# Nanobody mutations against ribonuclease D

The target is ribonuclease D from Hyphomicrobiales, possibly a single domain of it: MRRGVDRDPATLPKLDKPRGNGNTGATVELLKVLLRMTSEKHAVASKVIATVDDLEQIAADDEADVAAMHGWRRELFGESALALKHGKLALAIEKGRVIGTERK

The starting nanobody, numbered sequentially along its chain: QVQLQESGGGLVQAGGSLRLSCAASGRTSSYNNMGWFRQAPGTEREFVAAIKWLFLLRYYADSVKGRFTISIDKAKNTVYLQMNSLKPEDTAVYYCAAYSGGISRPRYAYWGQGTQVTVSS

Predicted starting complex, target first:
């Protein structure tokens, strides 16, 4: 049941610009999942690999100058993070477990 | 601690195919990557293809994309390189590696002894 409100788009408030970095919120959530998977696989605490601030910067910039994008952290996580951002890596649920798989 | 043994090299005419195998003993999963490099006489060893163990992501040098396919049989601890549409420029000694570092830039690596691939015109 409609509430009787006219939903003509011309009468609704418009956002002239996106809030912050438009799509990075969802990207950051995927990066958090990837970070947890990486942490569990390698038995290294997530915080030692990357902070949420690191993930936000990585989501916004492939060339982010954060610890997670250098050295062993890049090898364990940062390379996979870029793979996820650019569609080489996909995350999915299979048999009740989160998995990563290469997209064709 | 890791030993690698390549096989499958040989002489083949241009346009032909070869399949290289790399059987590993020891724990290759302790290293981020496993893959193939090659070296022709008078040149530096160059990246060909690798699998990153986390999620089994595959990477290729631009010069071999579409012609070479890397694959793995985890049960046999063996990595394969299917080489199709071979060119004389592919002639080199092919080395298997289990390594850490960037995909194309090893930092620490175990290397096999190498297997010769010769592609004739």

All structures and binding outcomes here were computed, not measured.

## Arg58Tyr and Gly101Lys

Arg58Tyr with Gly101Lys ranked far worse than the starting design. The binder's Arg58, in CDR2, had formed backbone hydrogen bonds to the target's Lys88 and Glu102, plus a salt bridge with Glu102. Gly101, in CDR3, had only grazed target Glu75. The mutant could not be placed reliably, and either the lost charge or the added bulk might have been responsible.

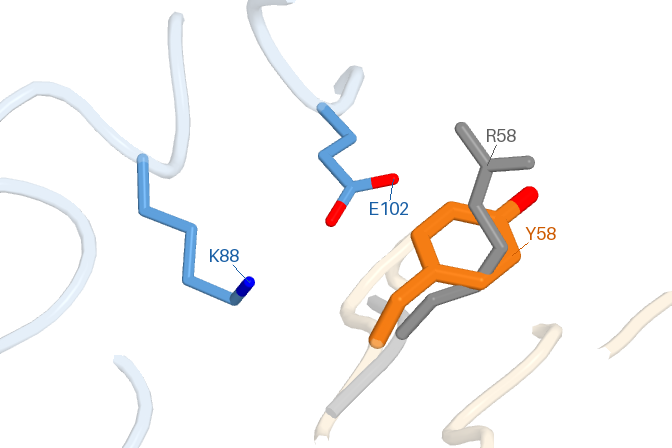
Arg58Tyr is laid onto the earlier pose beside Lys88 and Glu102, with the old side chain gray, the new one orange and target residues blue. Throughout, dashed lines are the polar contacts of just the one model drawn; the text follows the consensus of the predictions, so the two can differ.

## Leu54Phe and Leu56Gly

Predicted affinity was higher with Leu54Phe and Leu56Gly, and this became the best design so far. In CDR2, Leu54 had rested against target Lys41, whereas phenylalanine also reached Met37 and Thr38. Position 56 just brushed target Glu102 before and after. Broader coverage of the helix plausibly helped, though neither mutation was tested alone.

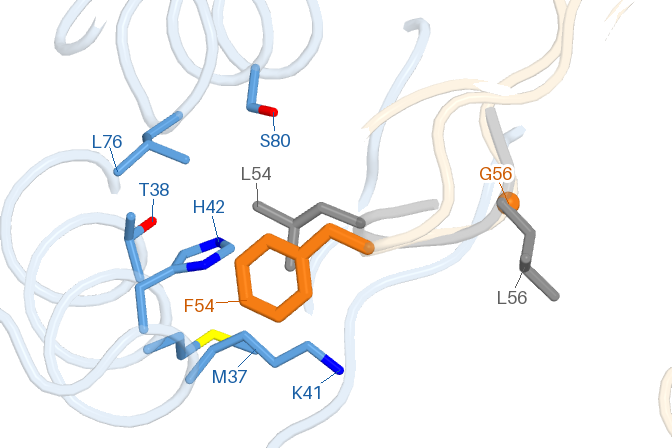
Leu54Phe and Leu56Gly are shown with target Met37, Thr38 and Lys41.

## Asn32Phe and Leu57Gly

Asn32Phe with Leu57Gly scored far below the best design so far, with no dependable binding position. Asn32, in CDR1, had lightly touched target Glu75 and Leu76, while Leu57, in CDR2, had packed against Lys88, Leu89 and Glu102. Glycine offered no side chain for that packing, but the large ring at 32 might also have interfered.

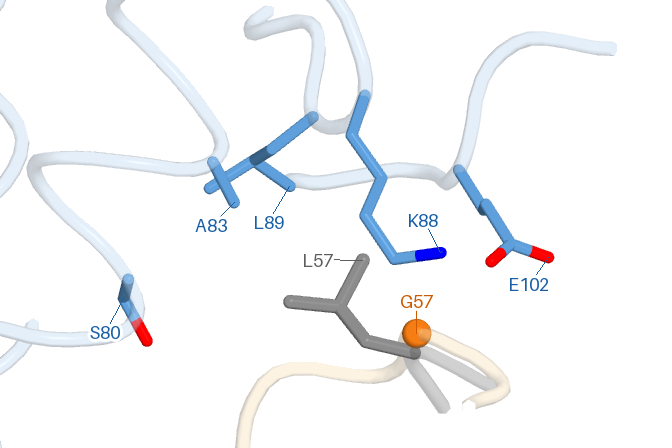
Leu57Gly is overlaid on the earlier pose near target Lys88, Leu89 and Glu102.

## Phe54Thr and Arg58Lys

The mutant carrying Phe54Thr and Arg58Lys ranked worse and was dropped. Lys58 preserved arginine's backbone bonds and salt bridge, but Thr54 retained only target Lys41, losing Met37 and Thr38. The reduced packing seemed the likelier cost, even though binder Phe55 newly met target Ser80 and Gly101 gained a backbone bond to target Glu75.

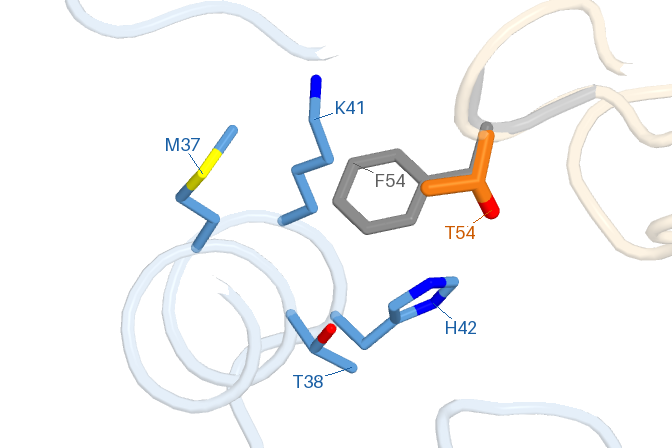
Phe54Thr is shown beside target Met37, Thr38 and Lys41.

## Phe55Met and Arg107Lys

With Phe55Met and Arg107Lys, predicted affinity was much lower and the placement uncertain. Phe55, in CDR2, had occupied a hydrophobic patch of target Leu34, Met37, Leu89 and Gly100. Arg107, in CDR3, had formed a salt bridge with target Glu75. Hydrophobicity and charge were both conserved, suggesting that shape mattered at one or both positions.

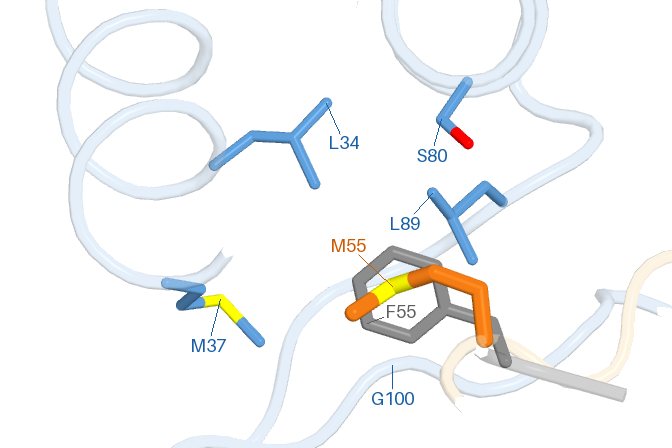
Phe55Met is shown among target Leu34, Met37, Leu89 and Gly100.

## Phe54Met and Phe55Leu

Phe54Met with Phe55Leu ranked far worse. The two rings had covered the target from Leu34 to Lys41 and across to Leu89 and Gly100. Their aliphatic replacements gave no convincing complex, perhaps because they filled that surface less well.

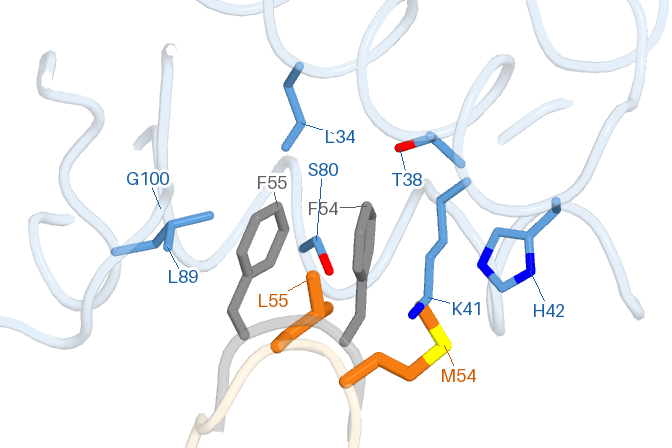
Phe54Met and Phe55Leu are laid onto the earlier pose near target Leu34, Thr38, Lys41 and Leu89.

## Gly101Ser

Gly101Ser alone scored far below the best design so far and left the binding position unresolved. Glycine's marginal contact with target Glu75 did not explain this. The loop may have needed a backbone conformation that favors glycine, or lacked room for a side chain; either would also fit the Gly101Lys result.

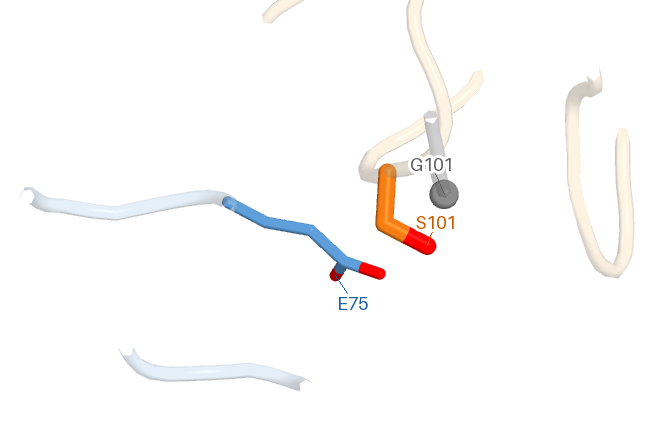
Gly101Ser is overlaid on the earlier pose next to target Glu75.

## Arg58Lys and Gly101Asp

Predicted affinity was far lower for Arg58Lys with Gly101Asp, and no reliable complex emerged. Lys58 had previously maintained the bonds to target Lys88 and Glu102, so suspicion fell on Asp101, which removed the glycine and added a negative charge near target Glu75.

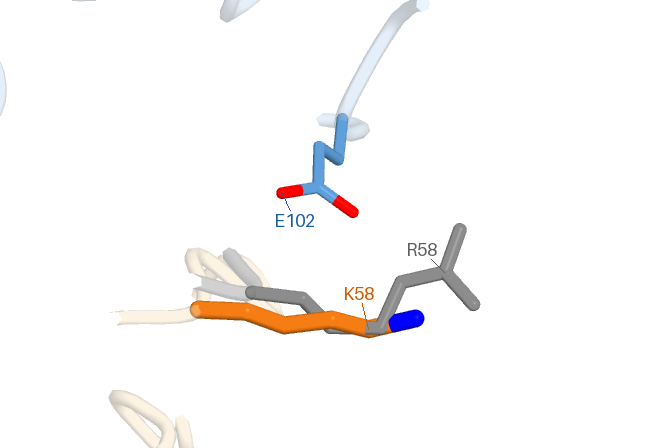
Arg58Lys is shown with target Glu102.

## Leu57Phe and Gly101Asp

Leu57Phe with Gly101Asp ranked far worse, without a trustworthy placement. A ring might have crowded the target's Lys88, Leu89 and Glu102, where leucine had fitted. However, losing Gly101 could have been enough, so little could be concluded about position 57.

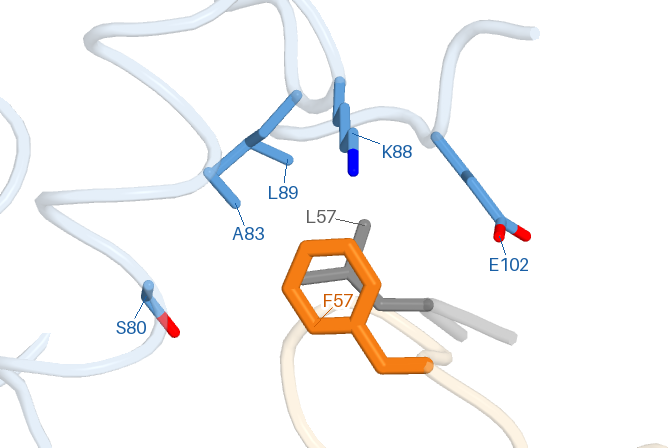
Leu57Phe is shown beside target Lys88, Leu89 and Glu102.

## Gly102Thr

Gly102Thr ranked far better and became the best design so far. This CDR3 glycine had only skimmed target Glu75 and Glu79, whereas threonine packed against Arg74. The neighboring binder residue, Ile103, gained packing and a backbone hydrogen bond with Glu79, while binder Lys52 lost its bond to the Glu75 backbone. The β-branched side chain probably both added contact and steadied the loop against the helix.

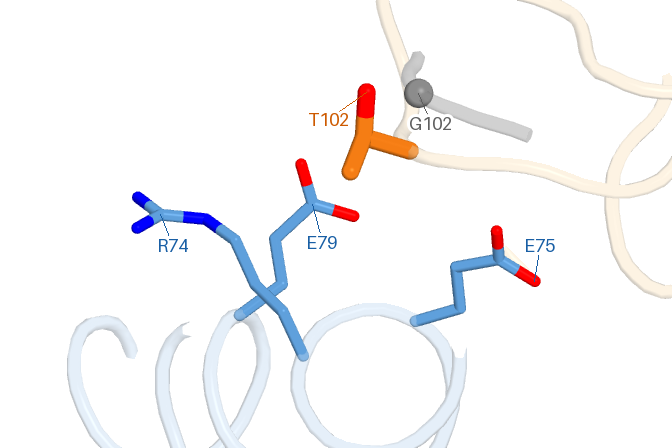
Gly102Thr is shown with target Arg74, Glu75 and Glu79.

## Ser30Asp and Ile103Val

Ser30Asp with Ile103Val scored above the best design so far and replaced it. Position 30, in CDR1, had no persistent target contact in either form, and Val103 kept isoleucine's packing and backbone bond with target Glu79. The contacts did not explain the gain.

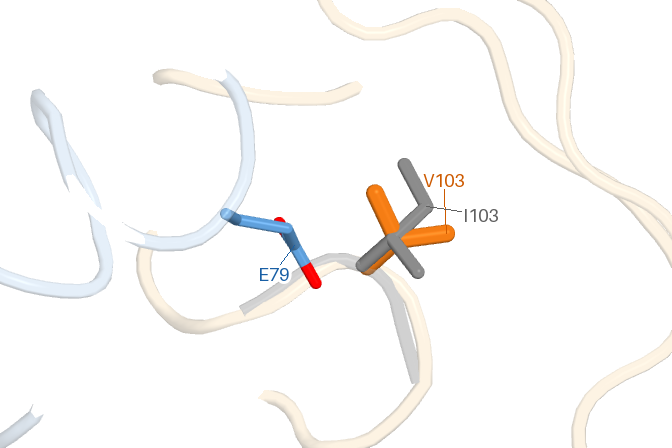
Ile103Val is shown against target Glu79.

## Arg58Met

Arg58Met gave much lower predicted affinity and no credible binding position. Methionine was long and flexible, but could not reproduce the salt bridge with target Glu102. Tested alone, it pointed to the importance of arginine's charged end.

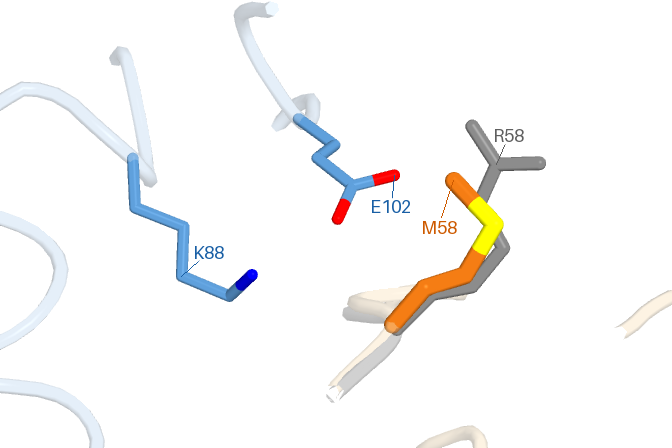
Arg58Met is laid onto the earlier pose beside target Lys88 and Glu102.

## Arg58Thr

Arg58Thr ranked far worse. Threonine kept the backbone bonds to target Lys88 and Glu102, but exchanged the Glu102 salt bridge for an ordinary hydrogen bond. A short, neutral partner was apparently a poor substitute for a positive charge.

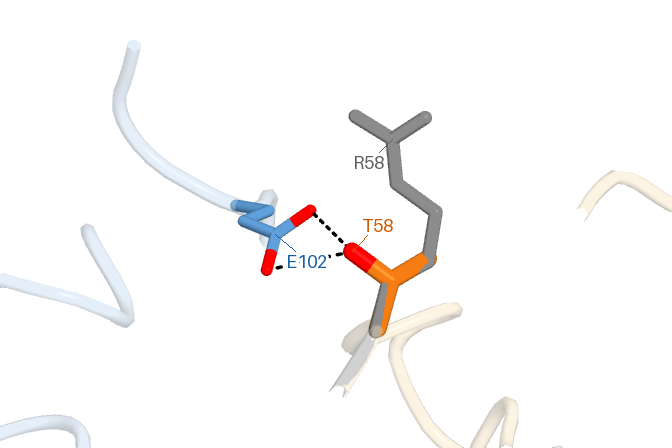
Arg58Thr is shown with target Glu102.

## Phe54Ile and Gly56Asn

Phe54Ile with Gly56Asn scored far below the best design so far and could not be positioned with confidence. Isoleucine may have covered target Met37, Thr38 and Lys41 less well than the ring. Alternatively, asparagine may have disturbed the loop at 56, where glycine had scarcely met target Glu102.

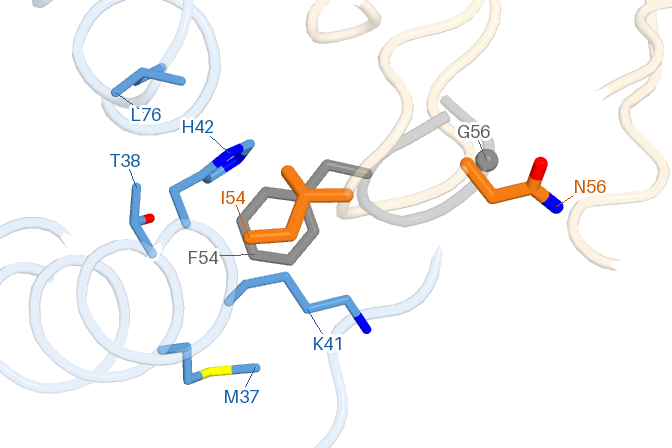
Phe54Ile and Gly56Asn are shown near target Met37, Thr38 and Lys41.

## Tyr59Val

Predicted affinity was far lower with Tyr59Val. This CDR2 tyrosine had lain against target Lys88, but valine made no lasting contact, and binder Phe54 also lost target Thr38. Aromatic rings pack well along lysine's hydrocarbon chain, and valine was probably too short to do so.

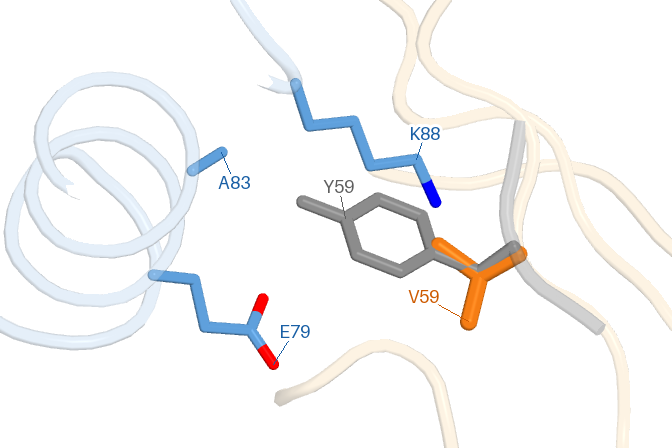
Tyr59Val is shown near target Glu79, Ala83 and Lys88.

## Arg58Glu and Val103Asp

Arg58Glu with Val103Asp ranked far worse, yielding no dependable complex. Arg58 had paired with target Glu102, and Val103 had leaned on target Glu79. Each mutation put an acid beside an acid, so repulsion was plausible at both sites.

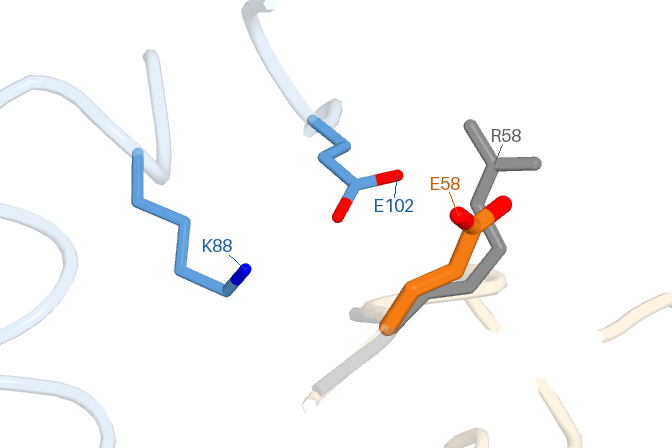
Arg58Glu is overlaid on the earlier pose beside target Lys88 and Glu102.

## Phe55Leu and Arg58Asp

Phe55Leu with Arg58Asp scored far below the best design so far, its placement unclear. The mutant gave up both the ring in the target's Leu34, Met37, Leu89 and Gly100 patch and the positive charge facing Glu102. Earlier results at 58 suggested that the charge loss could have sufficed.

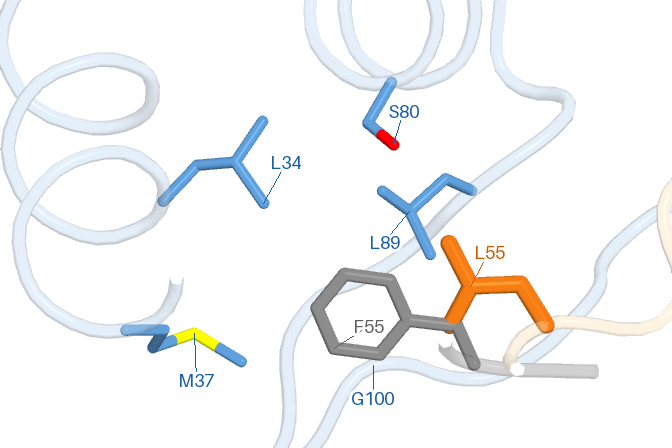
Phe55Leu is shown among target Leu34, Met37, Leu89 and Gly100.

## Asn32Leu and Trp53Leu

Asn32Leu with Trp53Leu ranked better and was kept. Leu32 packed against target Glu75 and Leu76, which asparagine had only grazed, while position 53, in CDR2, still lacked a stable target contact. Binder Gly101 gained a backbone bond to Glu75, and Phe54 lost target Thr38. The new hydrophobic packing probably helped, although the mutations were not separated.

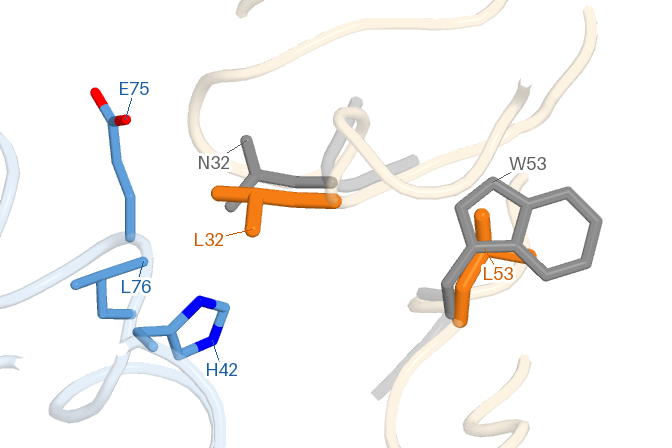
Asn32Leu and Trp53Leu are shown with target His42, Glu75 and Leu76.

## The overall best design

The last mutant ranked far better than the start and had a confidently predicted interface. It carried Ser30Asp, Asn32Leu, Trp53Leu, Leu54Phe, Leu56Gly, Gly102Thr and Ile103Val.

Its sequence was: QVQLQESGGGLVQAGGSLRLSCAASGRTSDYLNMGWFRQAPGTEREFVAAIKLFFGLRYYADSVKGRFTISIDKAKNTVYLQMNSLKPEDTAVYYCAAYSGTVSRPRYAYWGQGTQVTVSS

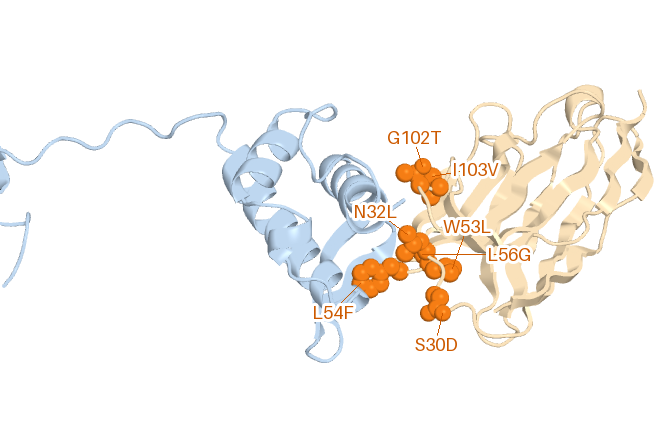
The whole final complex is shown with the target pale blue, the binder pale orange and side chains differing from the start as orange spheres.

## What this target wants from a binder

In CDR2, the predictions favored Phe54 against target Met37 and Lys41, Phe55 in the hydrophobic patch around Leu34 and Leu89, and Leu57 and Tyr59 against Lys88. They also favored a long, positive side chain at 58, preferably arginine, facing target Glu102.

Along the target's Arg74 to Glu79 stretch, they favored binder Lys52 and Arg107 pairing with Glu79 and Glu75, respectively. Compact side chains supplied the packing: Leu32 on Glu75 and Leu76, Thr102 on Arg74 and Glu79, and Val103 on Glu79. Binder Gly101 and Val103 added backbone hydrogen bonds.

Single mutants argued most clearly against a side chain at 101, a neutral residue at 58 and a short one at 59. Paired mutations gave less certain warnings against removing the rings at 54 and 55, or placing acids opposite the target's glutamates.